Shaping a minibinder against a VapC toxin

An isoleucine just after the opening methionine sits on a strand of the target, a bacterial VapC family toxin from a type II toxin-antitoxin system. It shares the binding site with other greasy side chains, several loops and a helix bearing a glutamate. The structures and outcomes that follow are computed, and remain unverified by experiment.

Target sequence: MIALLDTSALIWALETSPRLSATARAVIEDASNVILVSVVSAWEIEIKKALGRLAIPDNLEETIEAAGFVKRLVTFGDVRHLATLPRHHKDPFDRMLVAQAIGEGIPLISSDPQIARYRIQVIW

Starting binder, 64 residues: SNYTRKEFFAEIDELLAEIKSEEDRKEYRELVKKILRIVLEDENADLAKYVKILEEFVERVKSK

Here is the predicted structure of the unmutated complex.
């Protein structure tokens, strides 16, 4: 399967954190799966680092690639999907990640219970 | 192109289900990654071209 990580799941995967669920870890580690990382998550991480809320090494892109993840940019197509989303939550980064997953019909790997309110497959 | 991005991603998964060998599934996944690095950067990519490439891979591994 092809699946998209949310920002928290990405961080926990790169840190090998026990906060990553066993189900999410199994999906990420399965050689049959392709795991996507949105540039939206990299953007959110850089904001959190600048605010002193997160300590992530400066080599994030290299770490993503070494983990075997595939980078995913933001497109105007993604923005169009965003305009059609119900307003279930206010975090603009999470909303864009949901829009990307909906537009491609792929599951989102996320622990956020508010994501389940959208009509997408959630893995946790 | 005749594929939406949603249809394209669905076709990738459907074709994977036709491959039985773990080694061939791993090779398929690496081919998918190479294709996605192109497609995910270009909204106007010809998705039908890449589906054909994937179909030819699957046909080849099923015929051995």
């Amino acid at each position: 399967m092809i699946a998209l990580l949310d920002t928290s799941a990405l961080i926990w995967a790169l840190e090998t954190s026990p906060r990553l669920s066993a189900t999410a870890r199994a999906v990420i580690e399965d050689a049959s799966n392709v795991i996507l990382v949105s540039v939206v998550s990299a953007w959110e991480i850089e904001i959190k680092k600048a605010l002193g809320r997160l300590a992530i090494p400066d080599n994030l892109e290299e770490t993503i690639e070494a983990a075997g993840f595939v980078k995913r940019l933001v497109t105007f197509g993604d923005v169009r999907h965003l305009a059609t989303l119900p307003r279930h939550h206010k975090d603009p980064f999470d909303r864009m990640l949901v829009a990307q997953a909906i537009g491609e019909g792929i599951p989102l790997i996320s622990s956020d219970p508010q994501i389940a309110r959208y009509r997408i497959q959630v893995i946790w | 192109s005749n594929y939406t991005r949603k249809e394209f991603f669905a076709e990738i998964d459907e074709l994977l289900a036709e491959i039985k060998s773990e080694e061939d599934r791993k090779e398929y996944r690496e081919l998918v990654k190479k294709i996605l690095r192109i497609v995910l950067e270009d909204e106007n990519a010809d998705l039908a071209k890449y589906v054909k490439i994937l179909e030819e891979f699957v046909e080849r591994v099923k015929s051995k």

The binder meets this site with its first two helices and the loop after them. Mutations always refer to the binder, and each mutant is built on the best design so far and compared with it.

Binder Lys6, in the first helix, rests on target Glu104 and Gly105. Arg29, in the second, lies along target Ala31 to Val34 and hydrogen bonds to the Ala31 backbone. Is the binder worse after K6P/R29S?

Prediction: No, it binds far better, and both mutations are carried forward. Pro6 still touches Glu104, Ser29 hydrogen bonds to the backbone of target Ser32, and binder Lys26 now reaches Ala31. Proline may steady the start of the helix, and a small serine may let the target loop sit closer, but their contributions cannot be separated.

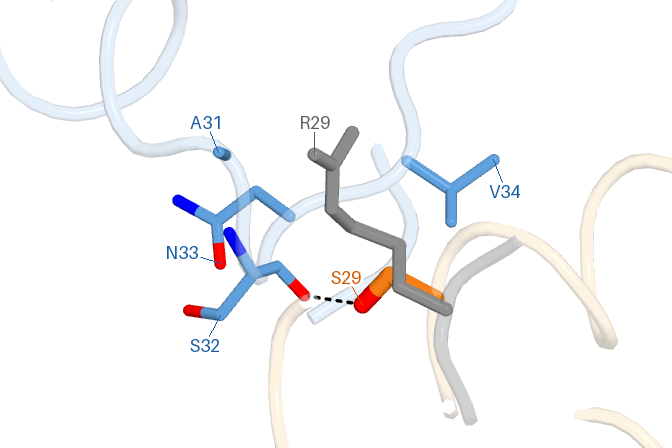
R29S beside target Ala31, Ser32, Asn33 and Val34, with the old side chain gray, the new one orange and target residues blue. In every panel, a dashed line is a polar contact in that particular model; only those that persist from model to model count as bonds in the text.

Binder Phe9, in the first helix, sits against target Ile2, Glu104 and Ile106, while Ser29 bonds to target Ser32. Is F9Y/S29F harmful or helpful to the complex?

Prediction: Very harmful. Tyr9 adds a hydrogen bond to Glu104, but Phe29 gives up the backbone bond as it settles on Ser32 and Val34. Binder Leu36 gains Val34, while Ile12, Lys26 and Val32 lose their target contacts. The added bulk may unseat the helices.

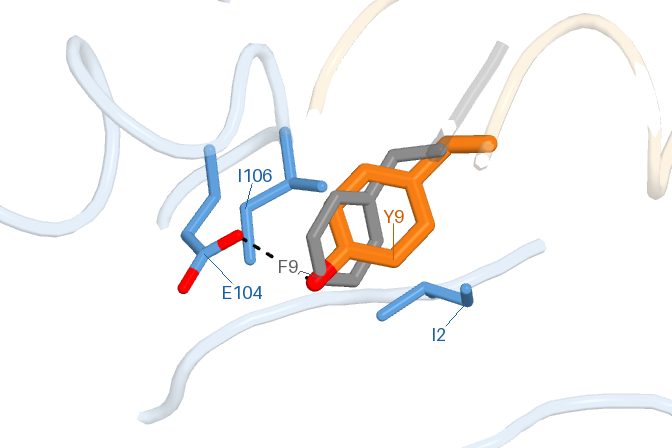
F9Y with target Ile2, Glu104 and Ile106.

Binder Leu36, in the second helix, grazes target Ile2, Val34, Leu36 and Val70. Glu43, in the following loop, hydrogen bonds to target Thr75 and the Gly77 backbone. Does L36Q/E43F hurt binding?

Prediction: Yes, severely. The model finds no reliable placement for the binder, so new contacts cannot be described. Plausibly, glutamine suits the greasy patch poorly, and phenylalanine cannot replace the glutamate's hydrogen bonds.

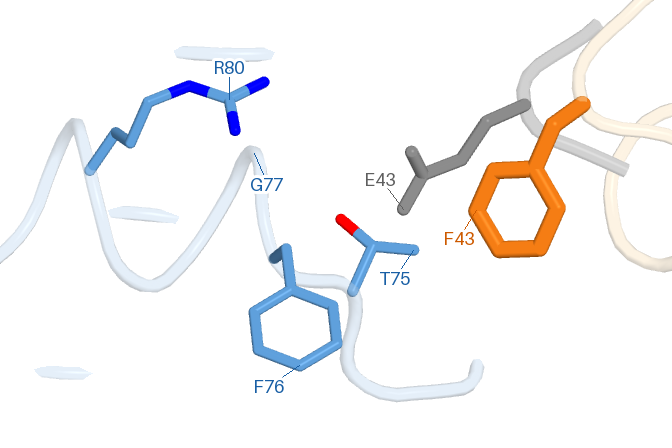
E43F near target Thr75, Phe76, Gly77 and Arg80.

Binder Glu14, in the first helix, has no lasting target contact. In the second helix, Glu22 lies near the like charge of target Asp30, and Lys26 touches Ala31. How would the affinity of E14R/E22P/K26I compare?

Prediction: Higher affinity, making this the best design so far, with all three mutations kept. Ile26 still touches Ala31, while Arg14 and Pro22 stay clear of the target. Removing the repulsion with Asp30 may help, as may a proline at the start of the helix.

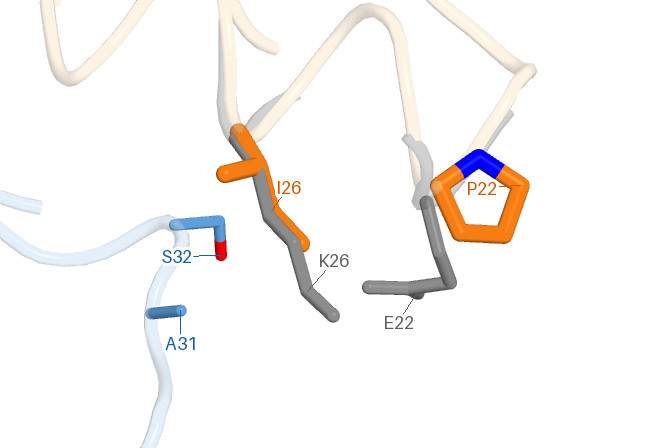
K26I and E22P near target Ala31 and Ser32.

Binder Asp13, in the first helix, brushes target Met1 and Ile2. Leu40, in the second, leans on target Leu36 and Arg72. How does D13M/L40F fare?

Prediction: It fares worse. Met13 settles on Ile2, Phe40 adds Val70, and binder Ile26 reaches Ser32. However, binder Pro6, Leu36 and Glu41 lose their contacts with Glu104, Ile2 and Leu73, respectively, so the new packing may come at the expense of the overall fit.

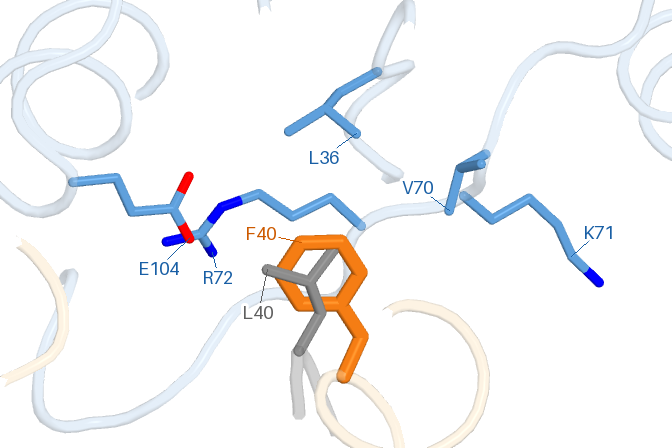
L40F among target Leu36, Val70, Lys71, Arg72 and Glu104.

Binder Glu41, late in the second helix, rests on target Leu73, and Asp13 skims Met1 and Ile2. Is D13M/E41A a worse binder?

Prediction: Yes, it binds far worse. Met13 lies against Met1, and Ala41 hardly reaches Leu73. These small changes do not explain so large a drop, though the aspartate may have offered a favorable charge near the target's amino terminus.

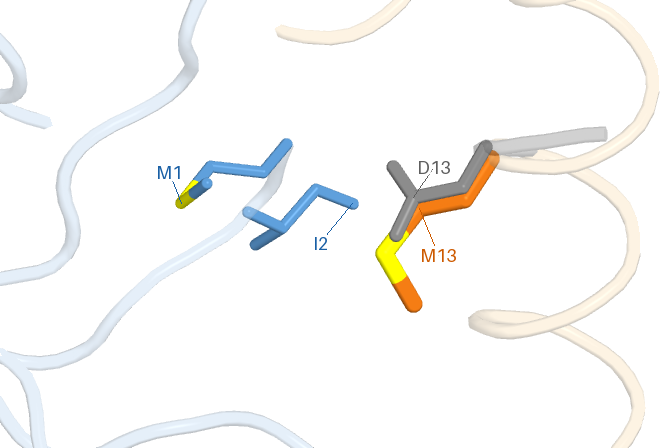
D13M beside target Met1 and Ile2.

Binder Ser29 now rests on target Ser32, binder Leu36 touches Ile2, and Glu43 bonds to Thr75 and Gly77. Is S29P/L36F/E43R harmful or helpful?

Prediction: Strongly harmful, with no dependable bound arrangement. Any of the three could be responsible: proline can disrupt the middle of a helix, phenylalanine needs more room, and arginine reverses a charge near target Arg80.

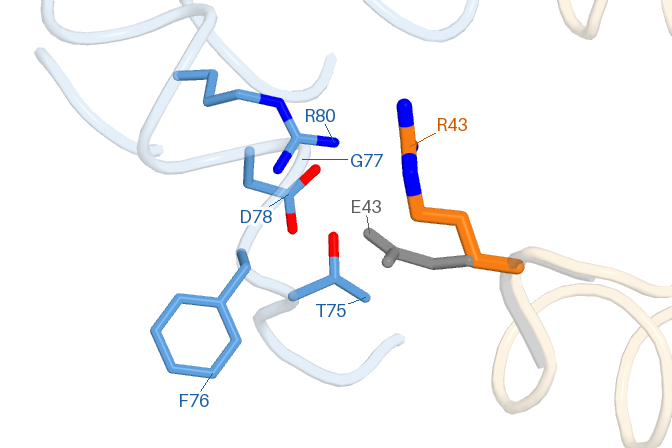
E43R near target Thr75, Phe76, Gly77, Asp78 and Arg80.

Binder Arg5, in the first helix, forms a salt bridge with target Glu104 but also approaches the positive Arg72. Leu16 grazes target Met1 and Ser32, and Lys52, in the third helix, makes no steady contact. Does R5A/L16M/K52R hurt binding?

Prediction: No, binding is essentially unchanged, and the mutations are not kept. Ala5 touches Glu104, Met16 meets Ser32, Arg52 stays away, and binder Leu36 slips off Ile2. Losing the salt bridge may be offset by losing the repulsion.

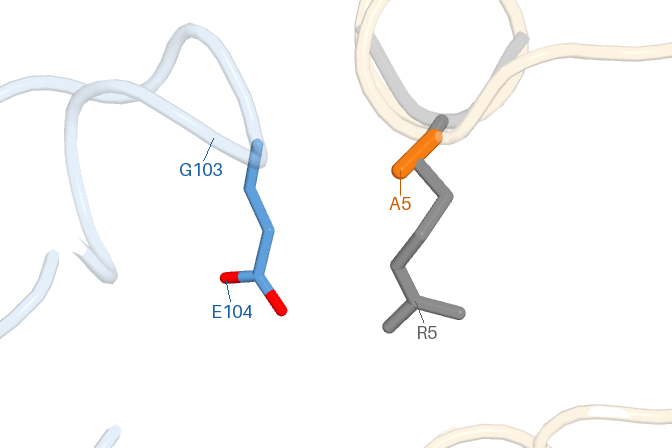
R5A beside target Gly103 and Glu104.

Binder Lys33, in the second helix, lies across target Val34 and Val70 and hydrogen bonds to the Gly68 backbone. Leu16 only skims Met1 and Ser32. How would the affinity of L16G/K33Q compare?

Prediction: Much lower affinity. Gln33 keeps both valines but misses Gly68, and Gly16 has no steady contact. Binder Ser29 gains a bond to the Asn33 backbone and Arg37 meets Val70, while the contact of binder Leu36 with Ile2 and the bond of Glu43 to Thr75 disappear. The lysine's reach may matter, or glycine may weaken the first helix.

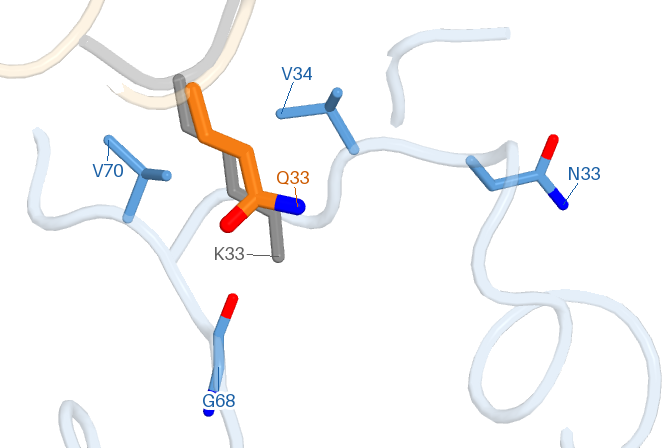
K33Q with target Asn33, Val34, Gly68 and Val70.

Binder Asp13 brushes target Met1 and Ile2, Leu40 rests on target Leu36 and Arg72, and Glu59, in the third helix, has no steady partner. How does D13M/L40F/E59R fare?

Prediction: It fares worse, as it does without E59R. Arg59 stays off the target, and Met13 only grazes Met1, Ile2 and Gly105. Phe40 again gains Val70 and Ile26 gains Ser32, while binder Leu36 and Glu41 lose their contacts and Glu43 loses its bond to Thr75. The distant charge change apparently cannot repair the fit.

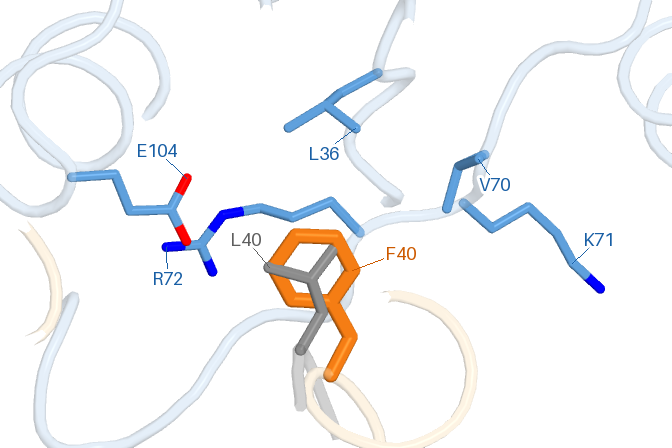
L40F with target Leu36, Val70, Lys71, Arg72 and Glu104.

Binder Pro6 touches target Glu104, Val32 in the second helix touches target Val34, and Glu43 bonds to Thr75 and Gly77. Is P6S/V32M/E43Y a worse binder?

Prediction: Yes, it binds worse. Ser6 keeps Glu104, Met32 reaches Ile2 as binder Leu36 leaves it, and Asp13 bonds to the Met1 backbone. Tyr43 still touches Thr75 but trades both original hydrogen bonds for one to Arg72. That may be a poor exchange, though losing the rigid proline could also count.

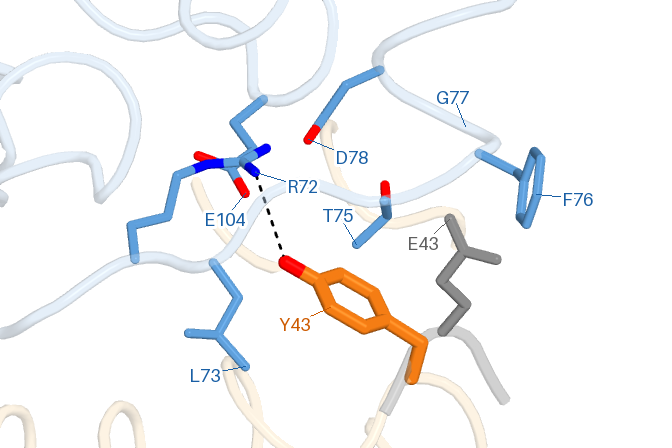
E43Y near target Arg72, Leu73, Thr75, Phe76, Gly77, Asp78 and Glu104.

Binder Arg5 sits between the opposite charges of target Glu104 and Arg72, Leu40 touches target Leu36 and Arg72, and Lys52 has no steady partner. Is R5A/L40F/K52R harmful or helpful?

Prediction: Neither; it is roughly neutral and is set aside. Ala5 touches Glu104, Phe40 adds Val70, and Arg52 remains clear. Binder Leu36 and Glu41 lose their contacts, and Glu43 its bond to Thr75, so these losses need not be costly. Phe40 seems tolerable here, which casts suspicion on D13M in the earlier mutants containing both.

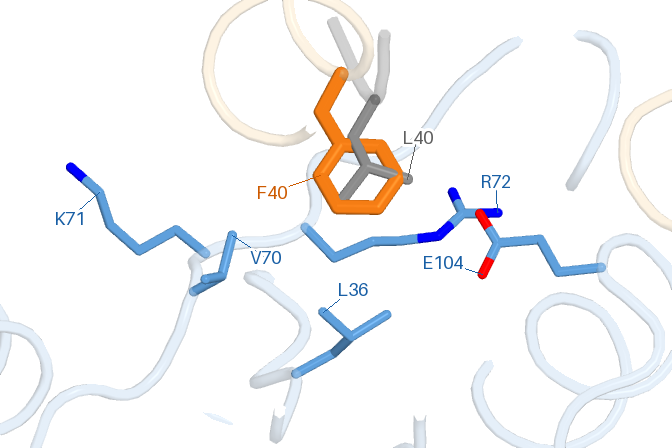
L40F next to target Leu36, Val70, Lys71, Arg72 and Glu104.

In the first helix, binder Pro6 meets target Glu104 and Ile12 meets Ile2, while in the loop Glu43 holds Thr75 and Gly77. Does P6S/I12W/E43A hurt binding?

Prediction: Yes, greatly. Trp12 still touches Ile2, but Ser6 only skims Gly103 to Gly105 and Ala43 loses hold of the target. Binder Leu36, Leu40 and Glu41 each shed a contact. A bulky tryptophan and a missing loop anchor may together lift the second helix.

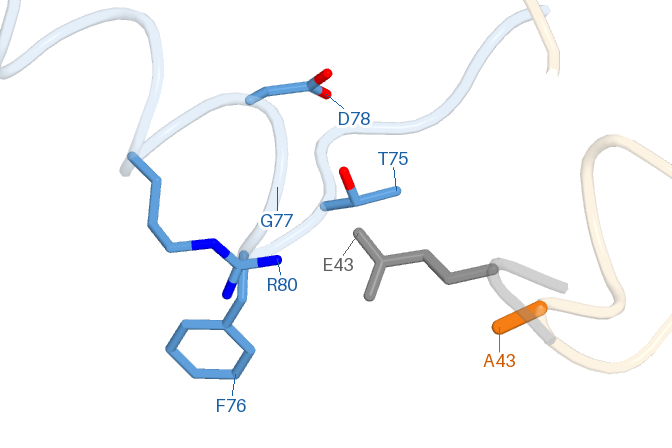
E43A near target Thr75, Phe76, Gly77, Asp78 and Arg80.

Binder Ser1, at the chain's tip, has no steady contact, Ile26 touches target Ala31, and Glu41 touches Leu73. How would the affinity of S1Q/I26K/E41A compare?

Prediction: Comparable affinity, so the best design so far stands. Lys26 keeps Ala31, while Gln1 and Ala41 have no lasting partners. This suggests that the earlier gain owes more to E22P or E14R than to K26I, and that D13M is the likelier source of trouble in D13M/E41A.

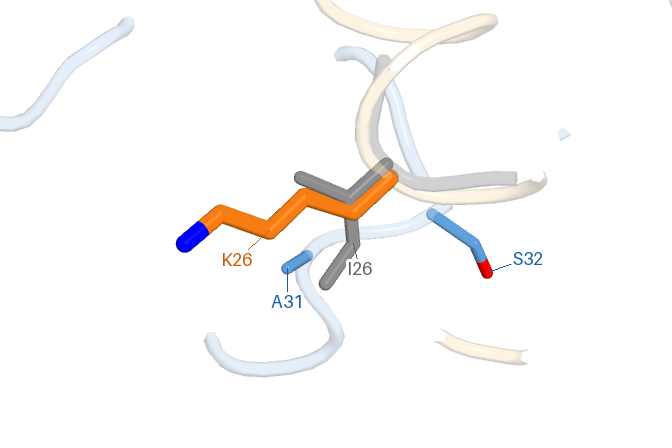
I26K beside target Ala31 and Ser32.

Binder Phe9 lies against target Ile2, Glu104 and Ile106, binder Leu36 touches Ile2, and Glu41 touches Leu73. How does F9L/L36F/E41L fare?

Prediction: It fares far worse. Leu9 and Leu41 keep the same partners, and Phe36 adds target Val34 and Leu36, so the contacts alone do not explain the result. Shape may, with leucine underfilling the space at position 9 or phenylalanine crowding position 36.

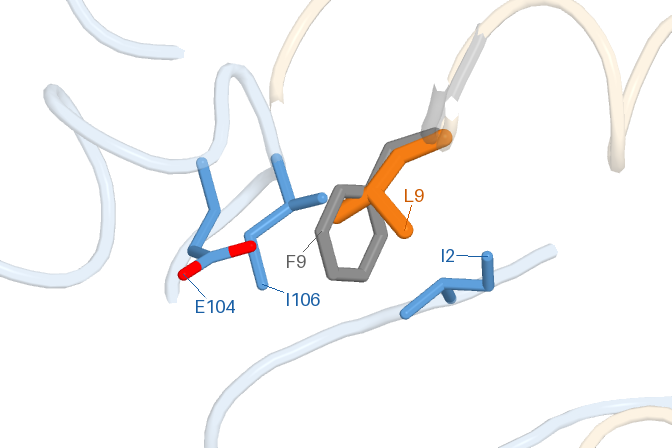
F9L with target Ile2, Glu104 and Ile106.

Binder Arg5 pairs with target Glu104 near Arg72, and Asp13 grazes Met1 and Ile2. Is R5Y/D13N a worse binder?

Prediction: Yes, it binds far worse. Tyr5 only brushes Gly103 and Glu104, and Asn13 keeps the same light contacts. Binder Leu36 leaves Ile2, and Glu43 loses its bond to Thr75. Since alanine is tolerated at position 5, the lost salt bridge seems an insufficient cause; tyrosine's bulk or the missing charge at 13 is more plausible.

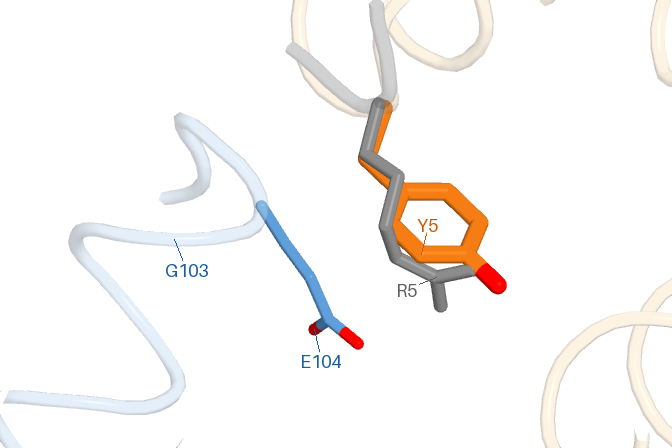
R5Y beside target Gly103 and Glu104.

The best design overall carries K6P/E14R/E22P/K26I/R29S. It is predicted to bind far better than the starting binder, with a confidently modelled interface.

Final binder: SNYTRPEFFAEIDRLLAEIKSPEDRIEYSELVKKILRIVLEDENADLAKYVKILEEFVERVKSK

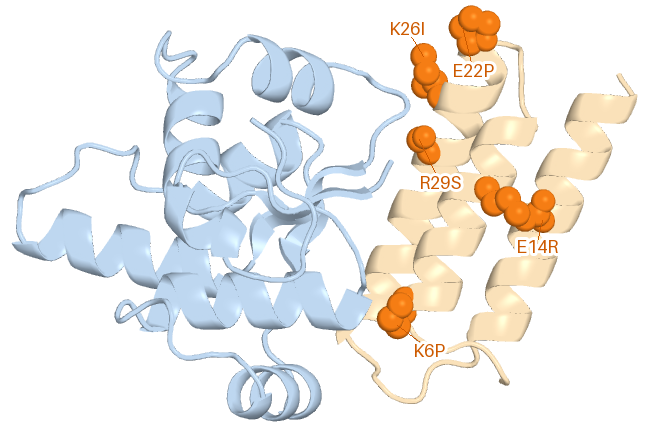
The whole final complex, with the target pale blue, the binder pale orange and side chains that differ from the start as orange spheres.

For this target, the predictions favor a closely fitted greasy center: binder Phe9, Ile12, Val32, Leu36 and Leu40 over target Ile2, Val34, Leu36 and Ile106. Around it, they favor a long Lys33 reaching the Gly68 backbone, a hydrogen bond acceptor such as Glu43 at Thr75 and Gly77, a small Ser29 against Ser32, and prolines early in the helices at 6 and 22. Asp13 appears worth keeping despite its light contact, since every mutant replacing it is predicted to bind worse. Positions 5, 26, 40 and 41 allow some substitution.

The predictions discourage resizing Phe9, adding bulk at 12, 29 or 36, making 36 polar, replacing Glu43, and placing a negative charge near target Asp30. Because the mutations come in groups, each of these preferences is an inference.